# Shaping a nanobody against a DUF4242 protein

The target is a DUF4242 domain-containing protein from Rhodobacterales. The binding site spans helices and loops, mixing charged and polar side chains with hydrophobic ones.

Target sequence: MARKTYIAIHTYMSDEAKKQMLTTPYEEDKQTDVEWEERWTFDKCKCVEAWMGNDDFFFCHWEAEDEQDIHNALELNGLDQFCVTACYRIHSHIDTEALTGETRSYPPWKD

Starting nanobody: QVQLVESGGGLVQPGRSLRLSCAASGYVSSMMRMAWYRQAPGKQRELVASIVLTTITKYADSVKGRFTISRDNGKNTVYLQMNSLKPEDTAVYYCNVLGEKYWGQGTQVTVSS

Computed backbone of the complex, before any changes:
């Protein structure tokens, strides 16, 4: 049950999809951050952070057993009707708020 | 937290119709997929129909043209209109949201002579 780190890029399919996602359900169906967490937590994956600007895409940090679990989760919650998603496996991460003093590890240059 | 309550099941003769309802309490966005599944004795639970917003629908091949899913976003209610019922439609029907998390207790539909 080892989970892997992914960055997902969610690109809105159209201006209308962007508008629907950013305005209508938010104004009609207000959601707390706890409710948001529940919506995006699944048996095999979880979206743990989302970074949203006002561009035609946004990013999410997912922990998942496999990339397909992320796509399944998006379909189950209906986001696949508004966005096309590409997932990128992350092998190395640095957080300057949680430094360890250990030598940095980098992913291999190629397979 | 979401609670789902199904209603409208029963015993009917082949060729007749039933309308199932599912009322949701708690947070459910119109952008969330809501679905009907069914499970016959000794068989795996299968997707029957799903809906996003009020217009984006999906149906199992075995029910296309006979069943219609619809949704009233103002009342957090999803419906399954089941026409031309057949004995093979006999099953417990479950309302579902958030895929693997929230299920109703189910409503029995029995189609027999």
């Amino acid at each position: 049950m080892a989970r892997k780190t992914y960055i997902a890029i969610h690109t809105y399919m159209s201006d209308e999809a962007k508008k629907q996602m950013l305005t209508t359900p938010y104004e009609e169906d207000k959601q707390t951050d706890v409710e948001w967490e529940e919506r995006w937590t699944f048996d095999k994956c979880k979206c743990v952070e989302a970074w949203m600007g006002n561009d035609d895409f946004f990013f999410c940090h997912w922990e998942a057993e496999d990339e397909q679990d992320i796509h399944n989760a998006l379909e189950l919650n209906g986001l696949d009707q508004f966005c096309v998603t590409a997932c990128y496996r992350i092998h190395s991460h640095i957080d300057t708020e949680a430094l360890t003093g250990e030598t940095r590890s980098y992913p291999p240059w190629k397979d | 937290q979401v609670q789902l309550v199904e209603s409208g099941g029963g015993l009917v003769q082949p060729g007749r119709s039933l309308r199932l309802s599912c009322a949701a309490s708690g947070y459910v966005s119109s952008m969330m997929r809501m679905a009907w599944y069914r499970q016959a004795p000794g068989k795996q639970r299968e997707l029957v129909a799903s809906i996003v917003l009020t217009t984006i629908t999906k149906y199992a091949d075995s029910v296309k043209g006979r069943f219609t899913i619809s949704r009233d976003n103002g009342k957090n209610t999803v419906y399954l209109q089941m026409n031309s019922l057949k004995p093979e439609d006999t099953a417990v029907y479950y309302c579902n949201v958030l895929g693997e998390k929230y299920w109703g207790q189910g409503t029995q539909v029995t189609v027999s002579s």

All structures and effects here come from a predictive model, and none has been confirmed by experiment. Numbering runs sequentially along each chain rather than by an antibody scheme. Each mutant is built on, and compared with, the baseline, meaning the best design so far. Substitutions are always in the nanobody, whose binding loops are CDR1, CDR2 and CDR3.

## CDR1 and CDR2 at the hydrophobic patch

What does M31G+L53G do in CDR1 and CDR2?

It is predicted to be deleterious. In the starting design, binder M31 rests against target M21 and F82, and binder L53 also meets F82. Glycine has no side chain to cover these nonpolar groups, which may be why the mutant has no reliable modelled placement.

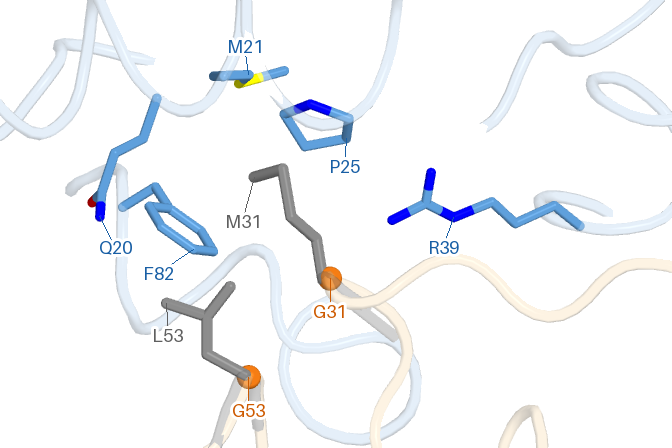
M31G+L53G is overlaid on the earlier pose, with old side chains gray, new ones orange, and target residues including M21 and F82 blue. Throughout, dashed lines are the polar contacts of just the one model drawn; the text goes by what most predictions agree on, which may be fewer bonds.

## CDR3 and the neighboring CDR1 contacts

How does G99S+E100Y in CDR3 fare?

This mutant is predicted to bind worse. Binder G99 only grazes target L76, while binder E100 lies near the like-charged target D43. Removing that repulsion might seem helpful, but both substitutions add bulk, and serine restricts the backbone more than glycine does. The new contacts are too uncertain to reveal a cause.

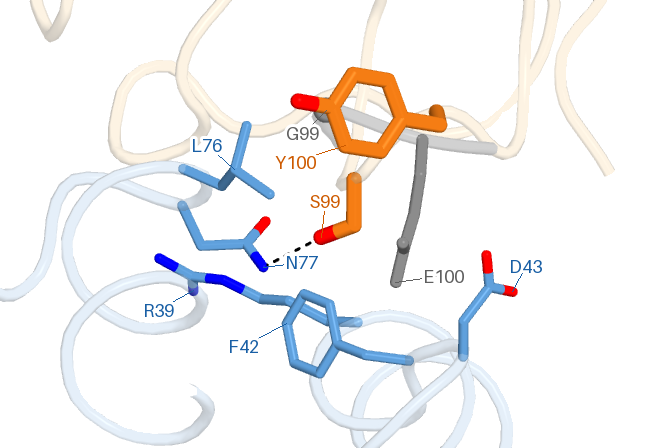
G99S+E100Y is shown with target F42, D43 and L76.

What happens with the acidic pair E100D+Y102E?

It is expected to reduce affinity. Binder Y102 lies against target E38 and hydrogen-bonds to it. Glutamate there would face another acid, while aspartate at 100 keeps a negative charge near target D43. Repulsion is plausible, although no dependable pose shows it.

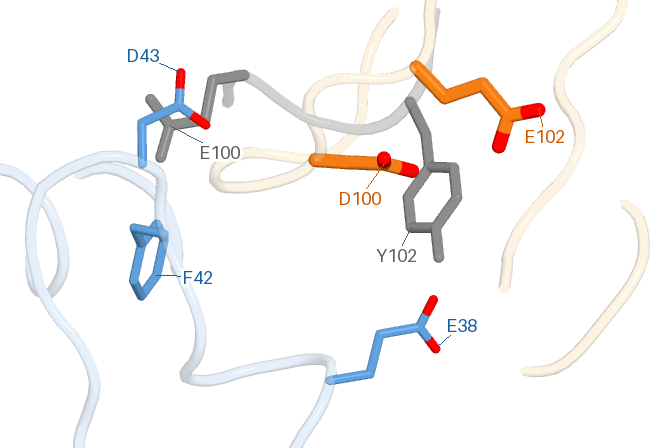
E100D+Y102E is overlaid on the earlier pose beside target E38, F42 and D43.

How does G99W+E100N compare?

It is inferior by the score. Asparagine removes the charge beside target D43, and tryptophan puts the largest side chain where glycine just reaches target L76. The loop may lack room for it, but the mutant's position is unresolved and neither substitution can be singled out.

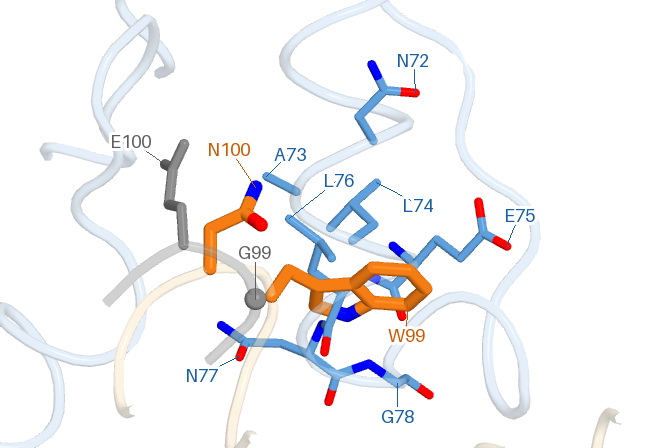
G99W+E100N is placed on the earlier pose near target E75, L76 and N77.

What is the effect of L98N?

It is predicted to be beneficial and becomes the baseline. Binder L98 simply leans on target R39. Asparagine instead hydrogen-bonds to the target's R39 backbone and to N77, and touches F42. An amide of similar size seems to suit this partly polar spot better than a hydrocarbon. Elsewhere, binder K101 gains contact with target E38, while binder S30 loses a backbone hydrogen bond to target D29.

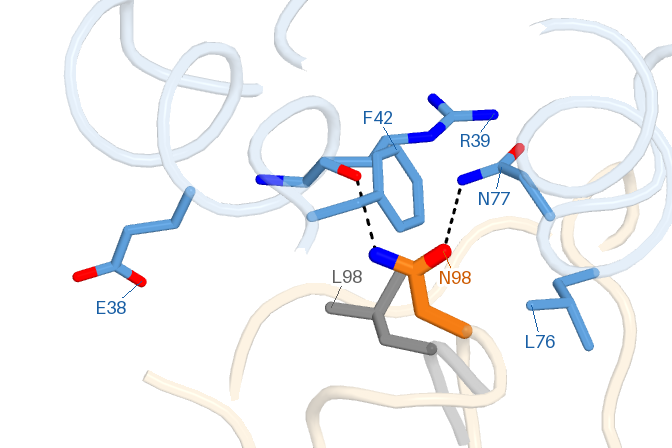
L98N is shown among target R39, F42 and N77.

What follows from N98M+E100K?

The pair is predicted to destabilize the complex greatly, leaving no trustworthy pose. Methionine cannot reproduce the amide hydrogen bonds of binder N98. Lysine could in principle attract target D43, but in this baseline binder E100 already touches target F42 and hydrogen-bonds to the D43 backbone. Both sets of contacts may be lost.

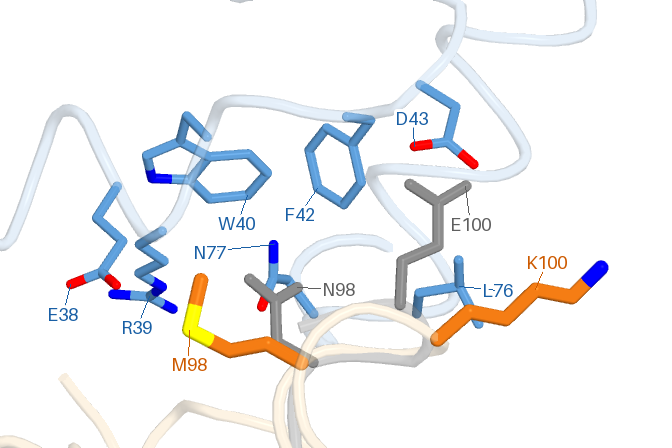
N98M+E100K appears with target R39, F42, D43 and N77.

What about S30Y in CDR1?

It is predicted to bind worse. Binder S30 has no consistent target contact in this baseline, and the tyrosine cannot be placed reliably, so the contacts do not explain the result.

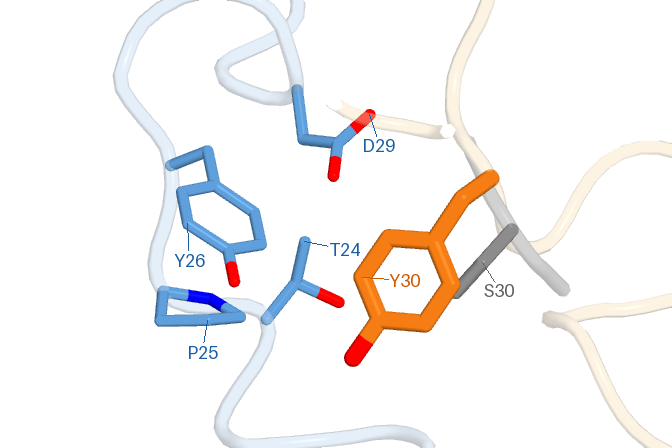
S30Y is shown near target T24, P25, Y26 and D29.

What does E100I do on its own?

It is expected to reduce affinity. Isoleucine removes the like charge near target D43, but its side chain cannot replace glutamate's hydrogen bond to that residue's backbone, and may fit target F42 differently. Although the new geometry is uncertain, glutamate's contacts appear to outweigh its repulsion.

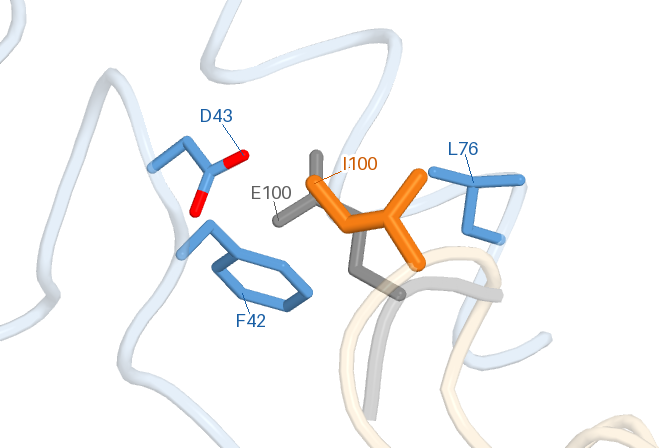
E100I appears beside target F42, D43 and L76.

How does R33L+E100Y turn out?

It is predicted to be strongly deleterious, with no clear binding arrangement. Binder R33 hydrogen-bonds to the target backbone at E75 and N77, rests on L76 and forms a salt bridge with D80. Leucine cannot supply the polar side-chain interactions, and tyrosine may also disturb the contacts of binder E100.

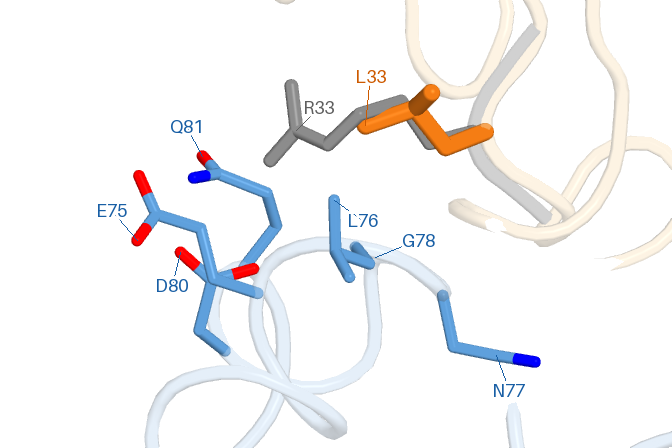
R33L is overlaid on the earlier pose with target E75, L76, N77 and D80.

## CDR1 and the end of CDR3 along the target helices

What does M31N+Y102F change?

It is expected to enhance affinity, and both substitutions join the baseline. Binder M31 touches target Q20, M21, P25 and F82, whereas N31 touches M21, T24 and F82. Binder F102 gives up tyrosine's hydrogen bond to target E38 but lies against that residue. Meanwhile binder Y27 gains packing and a hydrogen bond with E38, plus a backbone hydrogen bond to target Q31. This rearrangement may explain the gain, which cannot be assigned to either substitution.

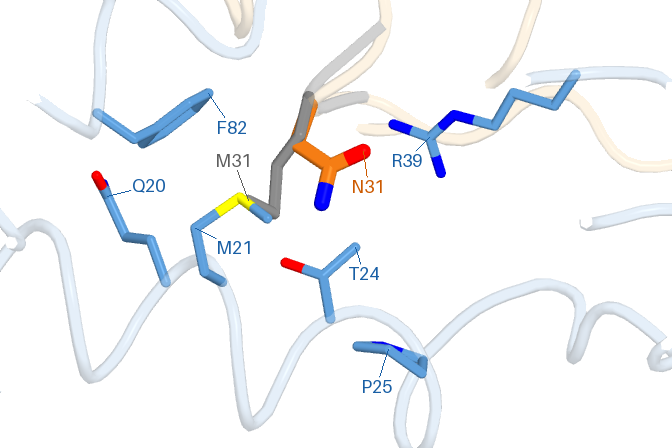
M31N is shown with target Q20, M21, T24, P25 and F82.

Where does S29T+N31D lead?

It is predicted to be neutral, so the baseline stays. Binder S29 only brushes target T24 and E28, while threonine settles against E28. Binder D31 keeps target T24 and F82, loses M21 and forms a salt bridge with R39. The cost of partly burying a charge may offset the added contacts.

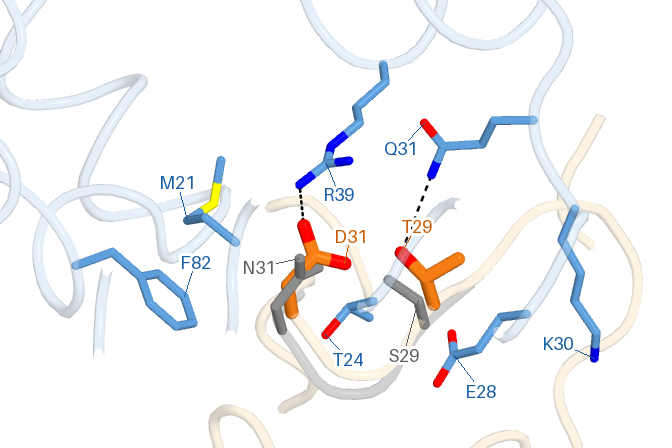
S29T+N31D appears with target T24, E28, R39 and F82.

What comes of S29D+K101W?

This mutant is predicted to bind far worse and has no settled pose. Binder K101 hydrogen-bonds to the target backbone at E38 and T41, an arrangement that suits lysine's flexible reach and that tryptophan is unlikely to copy. Aspartate at 29 also brings negative charge near target E28. Either could contribute.

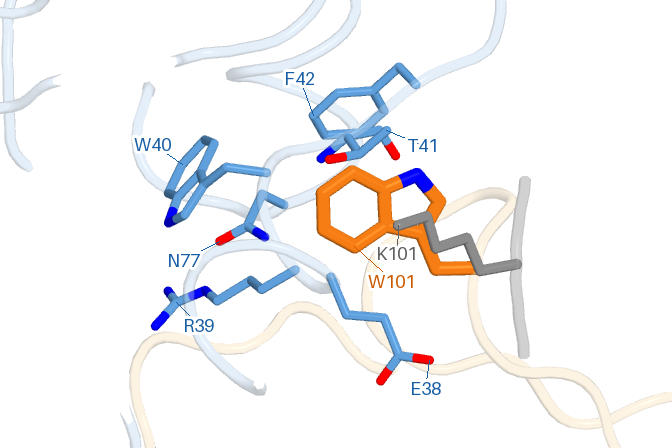
K101W is placed on the earlier pose near target E38, R39 and T41.

How does N31I+R33K perform?

It is predicted to stabilize the complex, and both substitutions are carried forward. Binder I31 loses target M21 but keeps T24 and F82, offering them a nonpolar surface. Binder K33 retains the backbone-to-backbone hydrogen bond with target N77, bonds to the E75 backbone and trades contact with L76 for G78. Either adjustment could improve the fit.

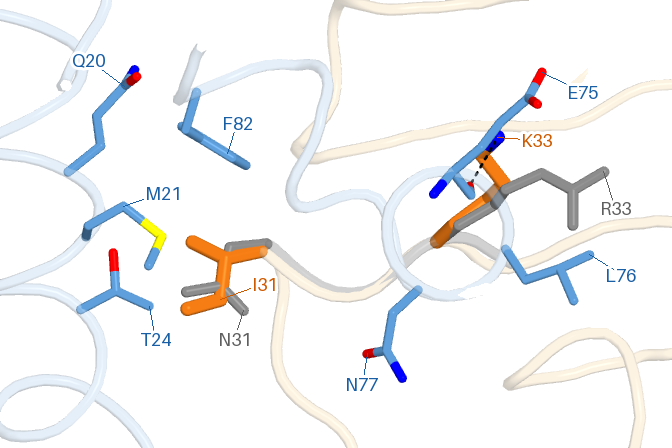
N31I+R33K is shown with target T24, E75, N77 and F82.

What happens with Y27N?

It is expected to reduce affinity sharply. Binder Y27 lies across target Q31, E35, E38 and R39, with a backbone hydrogen bond to Q31 and another hydrogen bond to E38. Asparagine is probably too short to cover this surface, and the mutant cannot be positioned with confidence.

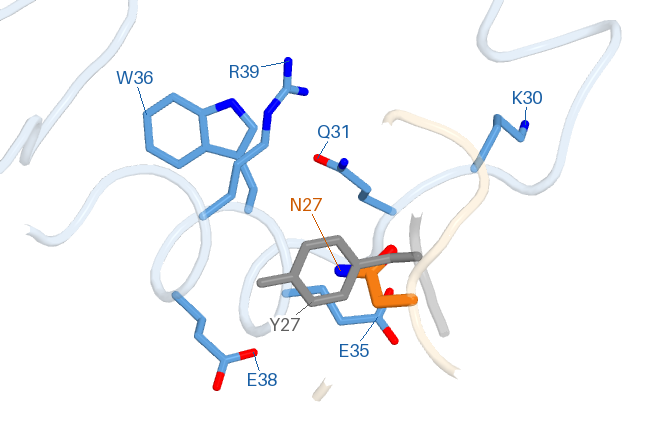
Y27N is overlaid on the earlier pose beside target Q31, E35, E38 and R39.

And what of Y27N+S30Y?

It is far inferior by the score, again without a reliable pose. Besides removing the ring at 27, it replaces binder S30, which now hydrogen-bonds to target E28 through both backbone and side chain. Since Y27N alone is already very costly, the share due to S30Y is unclear.

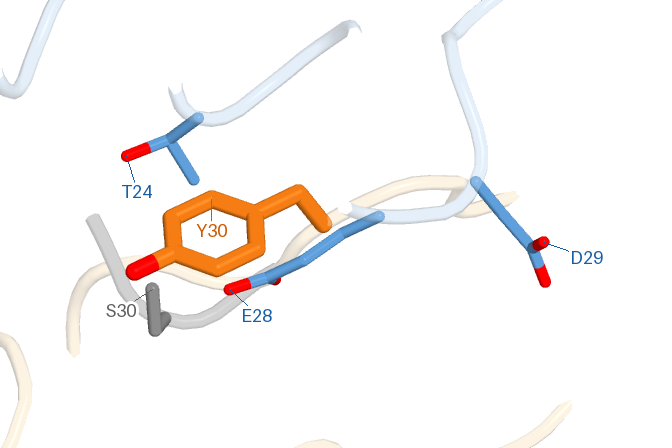
S30Y is placed on the earlier pose near target T24, E28 and D29.

What is the result of M32D+K101Q?

The pair is predicted to be highly deleterious. Binder M32 rests against target R39, and binder K101 touches target E38 while bonding to the E38 and T41 backbone. Aspartate might pair with arginine but offers less packing surface, and glutamine lacks lysine's charge and reach. These explanations are tentative because the new contacts are unresolved.

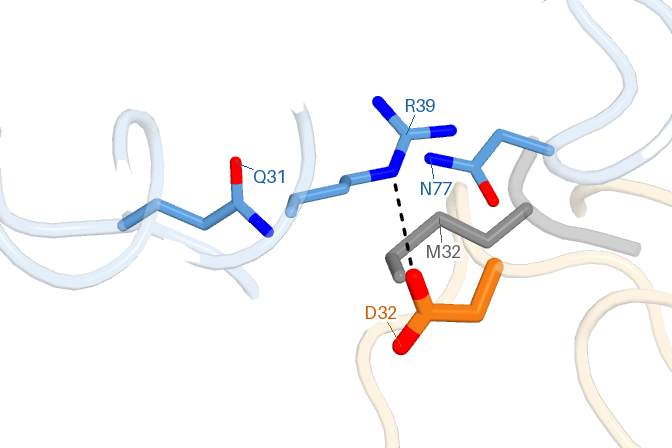
M32D appears with target Q31, R39 and N77.

What does the reversal I31N show?

It is predicted to bind worse, so isoleucine stays. Binder N31 keeps target F82 and gains a hydrogen bond to R39, but loses T24. With binder K33 unchanged, this isolates position 31 and suggests that isoleucine's packing is worth more here than the added hydrogen bond.

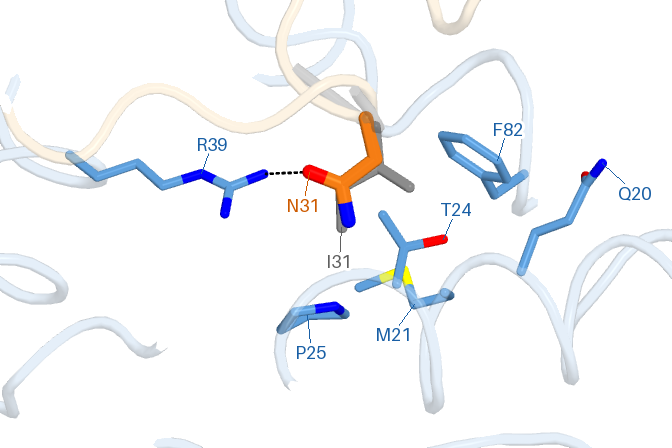
I31N is shown with target T24, R39 and F82.

## The whole interface

The best design carries M31I+R33K+L98N+Y102F. It is predicted to bind far better than the starting nanobody, with moderate confidence in the modelled interface.

Its sequence: QVQLVESGGGLVQPGRSLRLSCAASGYVSSIMKMAWYRQAPGKQRELVASIVLTTITKYADSVKGRFTISRDNGKNTVYLQMNSLKPEDTAVYYCNVNGEKFWGQGTQVTVSS

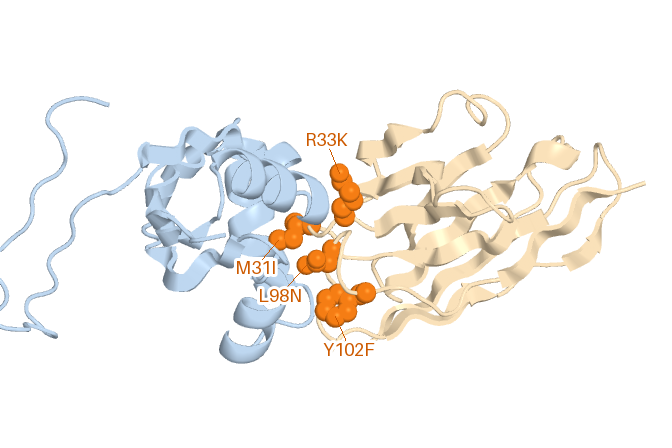
The final complex shows the target in pale blue and the binder in pale orange, with side chains that differ from the start as orange spheres.

What does this target want from a binder?

In CDR1, the predictions favor tyrosine at 27, spanning target Q31, E35, E38 and R39, and a small serine at 30 beside target E28. Isoleucine is preferred to asparagine at 31, where it joins binder V52 and L53 around target F82, with binder I56 on target Q81. Methionine at 32 covers target R39, and a basic residue at 33 reaches the target's E75 backbone, though neither position is tested alone.

In CDR3, they favor side chains that hydrogen-bond to the target backbone: asparagine at 98 for R39, glutamate at 100 for D43, and lysine at 101 for E38 and T41. An aromatic ring at 102 rests on target E38. The evidence for 101 and 102 comes only from paired substitutions.

The predictions argue against shortening binder Y27, adding bulk at 30, or replacing E100 merely because an acid lies nearby. Paired substitutions also caution against stripping the side chains around target F82, enlarging binder G99, or facing target E38 with another acid.